# Reading a minibinder's interface with a methyltransferase family protein

The target, a methyltransferase family protein: MGLRPGQRVLDLGCGTGRALPALRAQVGVDGMVSGVDLTPAMLRAALREGRDADGQLLLADACRLPLRTGAADAVFSAGLINHVPDPAAALREWARVTTPDGVLLLFHPSGRAERAARHGRPLDPDDLTAEENLTPALRVAGWHIEVYEDARHHFLARATAPAPSSEHTARRPRHPPRLLYGRGPVGDHR

The starting minibinder, 63 residues long: MKEWLEIEDGVIYLDDITEVEKVSEGSYFIKYIKPNGESQEVGIRFPKEIYITVKKLVKKKKQ

Predicted starting complex, target first:
């Protein structure tokens, strides 16, 4: 995954939160983990599984995230992009919430050929995750692809957001979440 | 004096919570109003004492 301690990571299309423990292990106690899914039943299942020990769980559309620009250092997504109604909009929104030089990781446990074979189908030339389709789609949305792997037992594409202008500042690490509850005057929550 | 819950991208003031559901011991699904007026739902962990307070606040709003 390439995550570092203290980083902020999103799991887009997190489902029941299976990836959240591994993401938390990589970013550590000082990092931040948020899982996002559009399906309330999936997030309730994640809560029953105890996944909220590893991160917060947001009910949201991945095409319109309830997060500020630059809120995350990395975006992880497994198996979502081929199912969103507007992938170009999704990729732009993912770039918006990612800090400059931040990372997008698209993953699937099976490669494109293996998935097509399991369904008795030839490879689809219009498949967005095909390298010749994915590379320009990422570029238009502001991503620079760096790694593309389409093997029998995994699909992996890694891209980076554009480098910052001189106006960007380094994000500050958030305080470790040992106390989730605070009290004080309005606006006193730095 | 305000009370709040810390989340990844800011805070949720208890007065802004409009719905709360206990999903399991210590784990809750809440709906709240963001500063921009839009509602947001989040699953998070917090102590039972805060759940009791939130339930009372939410109940008062539903008069």
């Amino acid at each position: 995954m390439g995550l570092r301690p203290g980083q902020r990571v999103l799991d887009l299309g997190c489902g029941t939160g299976r990836a959240l423990p591994a993401l938390r292990a990589q970013v550590g106690v000082d990092g931040m983990v948020s899982g996002v899914d559009l399906t309330p039943a999936m997030l309730r299942a994640a809560l029953r599984e105890g996944r909220d020990a590893d991160g917060q769980l947001l009910l949201a559309d991945a095409c319109r995230l309830p997060l500020r620009t630059g809120a995350a250092d990395a975006v992880f997504s497994a198996g979502l992009i081929n199912h969103v109604p507007d992938p170009a909009a999704a990729l732009r929104e993912w770039a918006r919430v990612t800090t400059p030089d931040g990372v997008l990781l698209l993953f699937h446990p099976s490669g494109r050929a293996e998935r097509a074979a399991r369904h008795g189908r030839p490879l689809d030339p219009d498949d967005l995750t095909a390298e010749e389709n994915l590379t320009p789609a990422l570029r238009v949305a502001g991503w620079h692809i760096e790694v593309y792997e389409d093997a029998r037992h995994h699909f992996l594409a890694r891209a980076t957001a554009p480098a910052p202008s001189s106006e960007h500042t380094a994000r500050r690490p958030r305080h470790p979440p040992r106390l989730l509850y605070g009290r004080g005057p309005v606006g006193d929550h730095r | 004096m305000k009370e709040w819950l810390e989340i990844e991208d800011g805070v949720i003031y208890l007065d802004d919570i409009t719905e709360v559901e206990k999903v399991s011991e210590g784990s809750y699904f809440i709906k709240y109003i963001k500063p921009n007026g839009e509602s947001q739902e989040v699953g998070i962990r917090f102590p039972k004492e805060i759940y009791i307070t939130v339930k009372k606040l939410v109940k008062k709003k539903k008069q």

The binder meets the target along two strand edges. Its first strand pairs with target Leu180 to Gly184, and its fifth with target Leu57 to Leu59. Its third and fourth strands face a helical surface bearing target Leu43, Arg44 and Leu47.

All structures and binding outcomes here are computed predictions, not laboratory measurements. Each design is made from, and compared with, the best so far, called the incumbent.

## The fifth strand and its surroundings

What consequence do M1Y and G43I together have for binding?

Result: Predicted binding becomes far weaker. Binder Met1 originally rests against target Arg183 and Gly184, while Gly43 shares a backbone hydrogen bond with target Leu57. The variant has no reliable placement. A branched side chain may crowd the strand pairing, but neither substitution is tested alone.

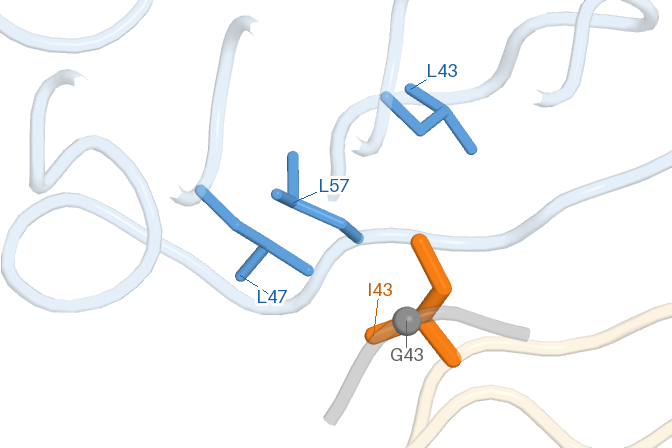
G43I beside target Leu43, Leu47 and Leu57, with the old residue in gray, the new in orange and the target's in blue. The close-ups each come from a single predicted structure, whose polar contacts are dashed; the text counts only contacts that most of the models share.

True or false: does combining F29Y with G43V make a weaker binder?

Result: True, it is predicted to be much weaker, with no dependable pose. Binder Phe29 normally lies against target Leu43, Arg44, Leu47 and Leu59. Either a hydroxyl in this largely oily patch or added bulk at binder position 43 could be responsible.

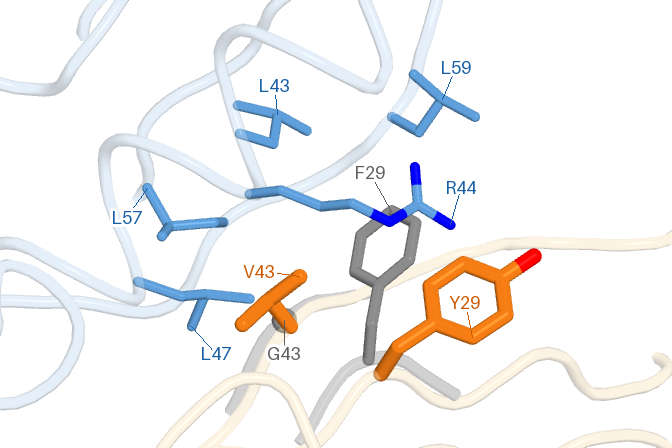
F29Y and G43V laid onto the earlier design's pose, with target Leu43, Arg44, Leu47, Leu57 and Leu59.

## Along both strand edges

What does I7N do to complex formation?

Result: Complex formation is predicted to be disfavoured. Binder Ile7, in a loop, only grazes target Gln56, yet asparagine leaves the pose uncertain. So faint a contact does not explain the loss.

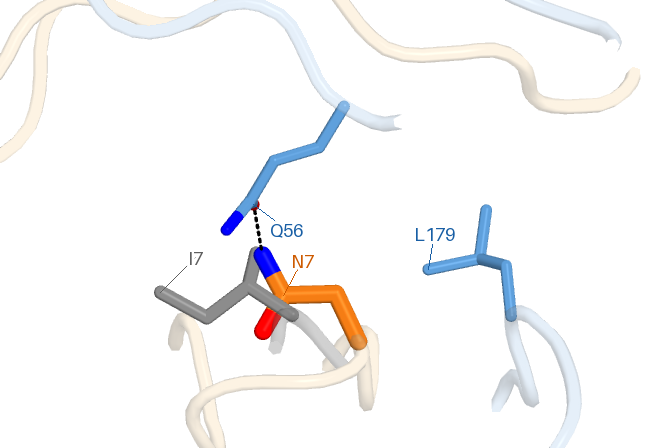
I7N near target Gln56 and Leu179.

Is L5F a neutral change as far as binding goes?

Result: No, it is modelled as detrimental. Both side chains touch target Tyr181, but binder Glu3 loses its hydrogen bond and packing with that tyrosine, and binder Phe29 leaves target Leu59. The larger ring may disturb its neighbours' fit.

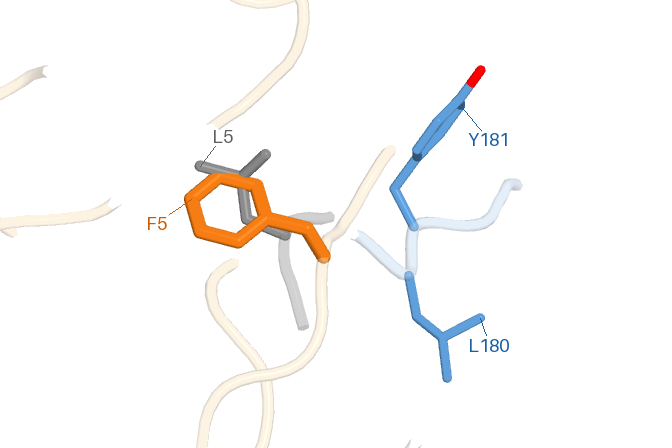
L5F beside target Leu180 and Tyr181.

Which better describes the E41Y variant: a stronger binder than the incumbent, or a weaker one?

Result: A weaker one, by prediction. Binder Glu41 lies against target Leu59 and hydrogen-bonds to it backbone to backbone. With tyrosine, no convincing pose emerges, perhaps because the ring is too bulky beside the paired strands.

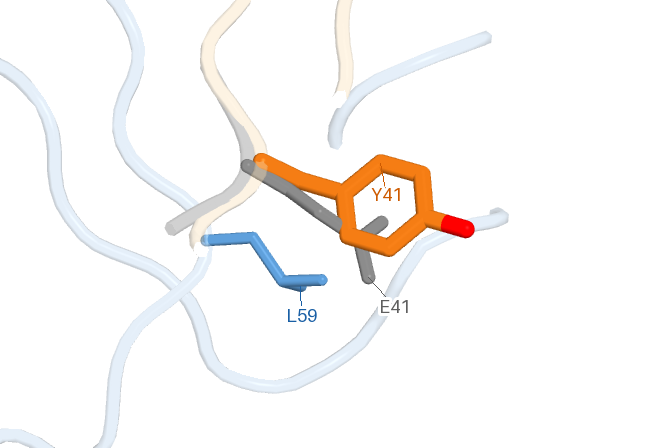
E41Y beside target Leu59.

How does I7Q affect binding to the target?

Result: Computed binding becomes weaker. Glutamine makes fuller contact with target Gln56, while binder Val11 loses target His189. Since both polar replacements fare worse, isoleucine may help shape the binder's own loop.

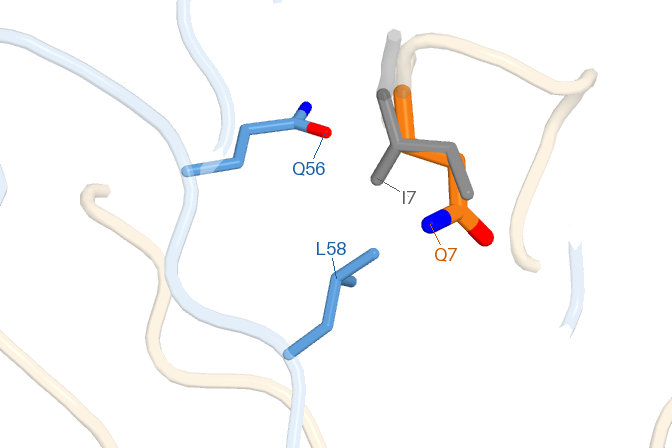
I7Q near target Gln56 and Leu58.

True or false: do G43W and R45K together weaken binding?

Result: True, predicted binding falls sharply, and the pose is unresolved. In the incumbent, Gly43 pairs with target Leu57 and Arg45 forms a salt bridge with target Asp52. Lysine keeps the charge, so suspicion falls on tryptophan's bulk, though its effect is not isolated.

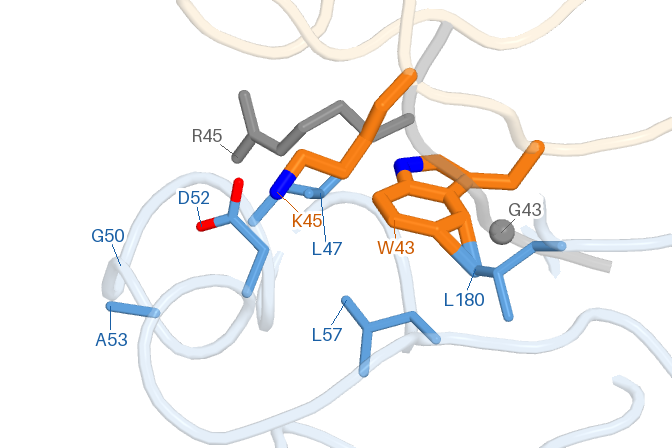
G43W and R45K with nearby target residues, including Leu47, Asp52, Ala53 and Leu57.

## The helical surface and the loop after the first strand

What outcome would you expect from V23R for complex formation?

Result: Complex formation is predicted to be disfavoured. Binder Val23 sits against target Leu47 and Arg48, whereas arginine finds no lasting contact and the binder adopts a different pose. A long, positive side chain plausibly suits neither the leucine nor the like charge.

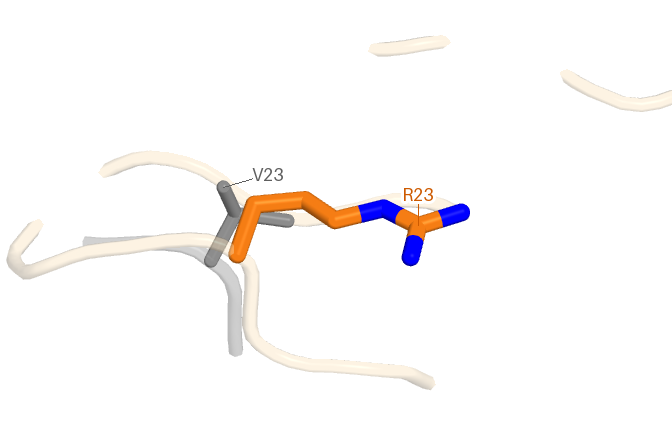
V23R, with the old binder laid onto the new pose.

Is the pair E8T and V23W neutral for binding?

Result: No, it is predicted to be highly detrimental. Binder Glu8 originally touches target Met32 and Gln56 and hydrogen-bonds to the backbone of target Val33. The variant cannot be placed reliably. Threonine may lack the reach, tryptophan may crowd target Leu47 and Arg48, or both.

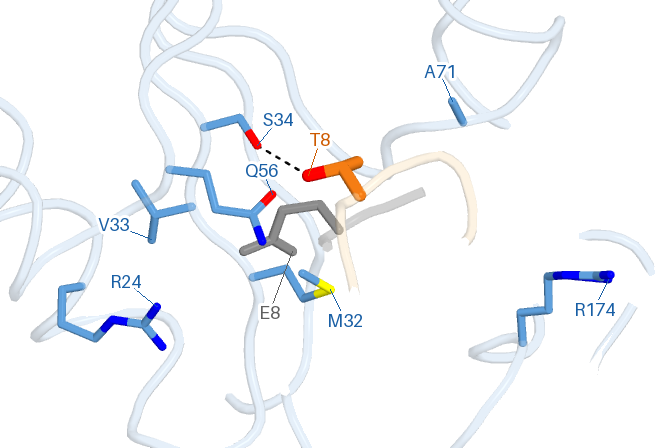
E8T among target residues including Met32, Val33, Ser34 and Gln56.

## Side chains on the paired strands

Is the K2E variant a stronger binder than the incumbent, or a weaker one?

Result: A far weaker one in the model, with no trustworthy pose. Binder Lys2 pairs its backbone with target Gly184 and leans on target Val186. Reversed charge or a shorter hydrocarbon stem may matter, but no salt bridge with the target is there to explain so large a loss.

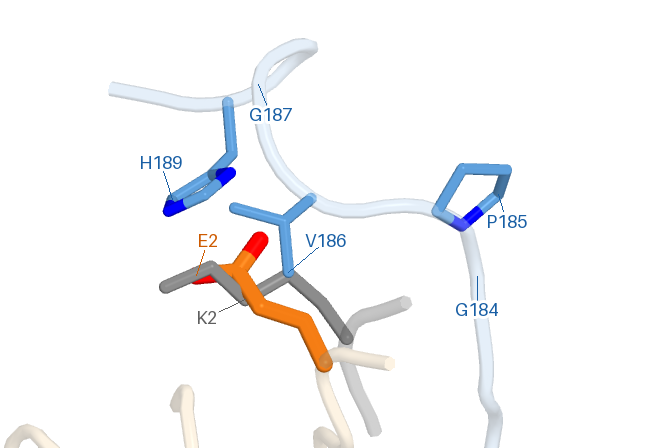
K2E near target Gly184, Pro185, Val186 and His189.

What consequence does E3I have for binding?

Result: Predicted binding becomes weaker. Binder Glu3 hydrogen-bonds to target Tyr181 and lies against both it and Arg183, while isoleucine merely brushes target Gly182. Binder Lys2, Asp9 and Val11 also lose contacts. This spot seems to prefer a longer, polar side chain.

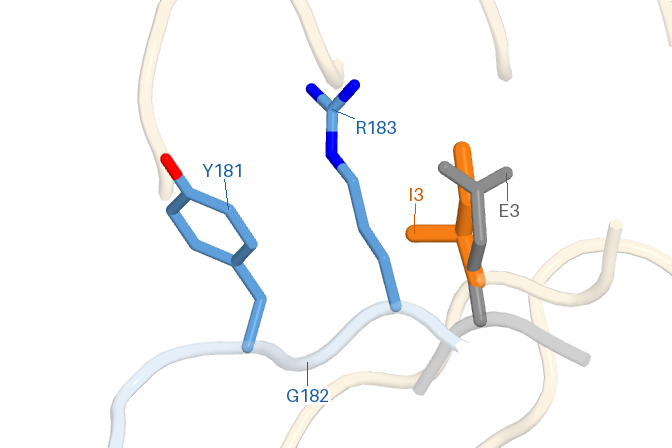
E3I beside target Tyr181, Gly182 and Arg183.

True or false: does V42I make a weaker binder?

Result: False, it is predicted to be far stronger, and this design becomes the incumbent. Valine touches target Leu58, and isoleucine, one carbon larger, also reaches target Gln56. It probably fills space beside the paired strands while keeping the branched shape that strands favour. Elsewhere, binder Glu6 gains contact with target Leu179, and binder Asp9 loses its hydrogen bond to the backbone of target Arg68.

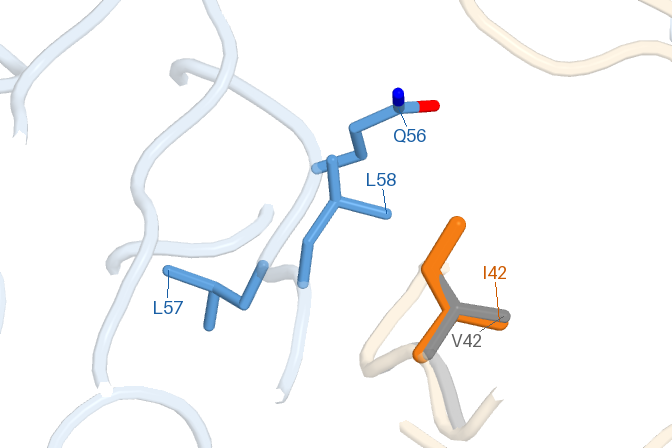
V42I beside target Gln56, Leu57 and Leu58.

How does complex formation respond to W4N?

Result: It is predicted to be disfavoured. Binder Trp4 pairs with target Gly182 and spreads over target Arg183, Gly184 and His189. Asparagine holds no stable contact, and binder Met1 and Lys2 lose interactions too, suggesting that the broad ring anchors this end of the chain.

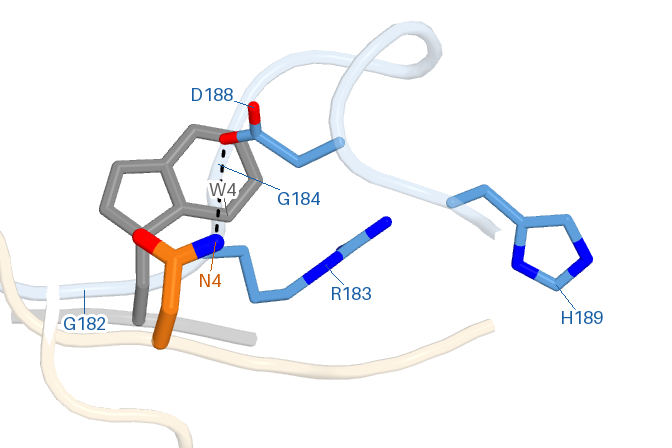
W4N near target Gly182, Arg183, Gly184 and His189.

## The rim and the binder's loops

Is S24A a neutral change for binding?

Result: No, it is predicted to be beneficial, and it joins V42I in the incumbent. Serine skims target Leu47 and Arg48, and alanine only Leu47. Farther off, binder Glu8 and Asp9 gain hydrogen bonds to target Val33 and Gln56, respectively, while Asp9 loses its salt bridge to target Arg68 and binder Glu6 leaves target Leu179. These exchanges do not clearly explain the gain.

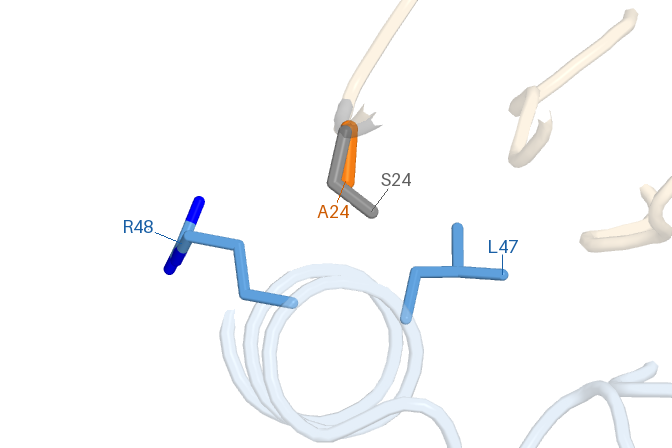
S24A near target Leu47 and Arg48.

Which better describes the G26K variant: stronger than the incumbent, or weaker?

Result: Neither; it is expected to bind about equally, so the incumbent stays. Glycine and lysine alike scarcely reach target Asp52, consistent with a loop position at the margin of the interface.

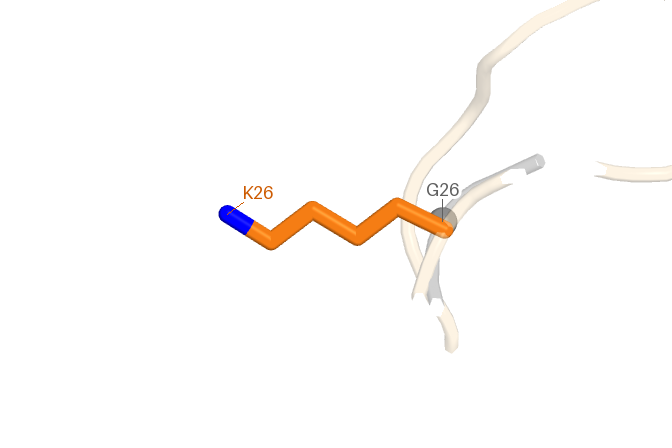
G26K in a binder loop.

What consequence do E8F and E41S together have for binding?

Result: Predicted binding becomes stronger, and both substitutions are kept. Binder position 8 gives up the incumbent's salt bridge to target Arg24 and hydrogen bond to target Val33. Phenylalanine instead settles against target Arg8, Val9, Leu10, Met32, Val33, Ser34, Ala71 and Ala72, its backbone hydrogen-bonding to target Arg8 and Gln56. Binder Ser41 preserves glutamate's contacts with target Leu59. Covering a largely nonpolar patch with a ring is a plausible reason for the gain, but the credit belongs to the pair.

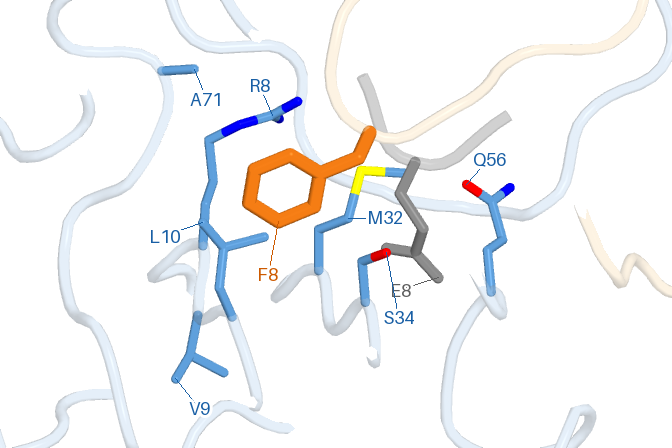
E8F among target Arg8, Val9, Leu10, Met32, Ser34, Gln56 and Ala71.

## The whole interface

The best design overall carries E8F, S24A, E41S and V42I, and is predicted to bind far better than the start, with a confidently modelled interface.

Its sequence: MKEWLEIFDGVIYLDDITEVEKVAEGSYFIKYIKPNGESQSIGIRFPKEIYITVKKLVKKKKQ

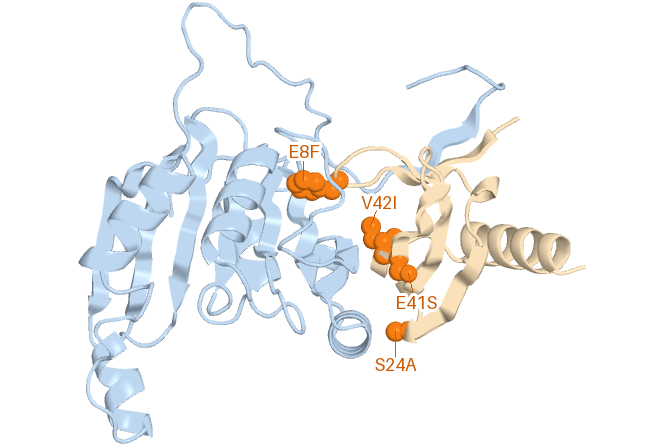
The final complex, with the target in pale blue, the binder in pale orange and side chains that differ from the start as orange spheres.

The predictions favour a binder that pairs with both target strand edges. On the binder's first strand, they prefer Lys2 beside target Val186, polar Glu3 and aliphatic Leu5 against target Tyr181, and broad Trp4 over target Gly182 and His189. On the fifth, they prefer Ile42 against target Gln56 and Leu58, and probably glycine at 43, although its replacements all come with another substitution.

Around these strands, the favoured binder has hydrophobic Ile7, small Ala24, and aromatic Phe8 together with Ser41. Its Val23 and Phe29 cover target Leu47, while its Asp9, Glu21 and Arg45 form salt bridges with target Arg68, Arg44 and Asp52, respectively.

In the binder, the predictions argue against glutamate at 2, isoleucine at 3, asparagine at 4, aromatic rings at 5 or 41, polar amides at 7, large residues at 23 and, most likely, added bulk at 43.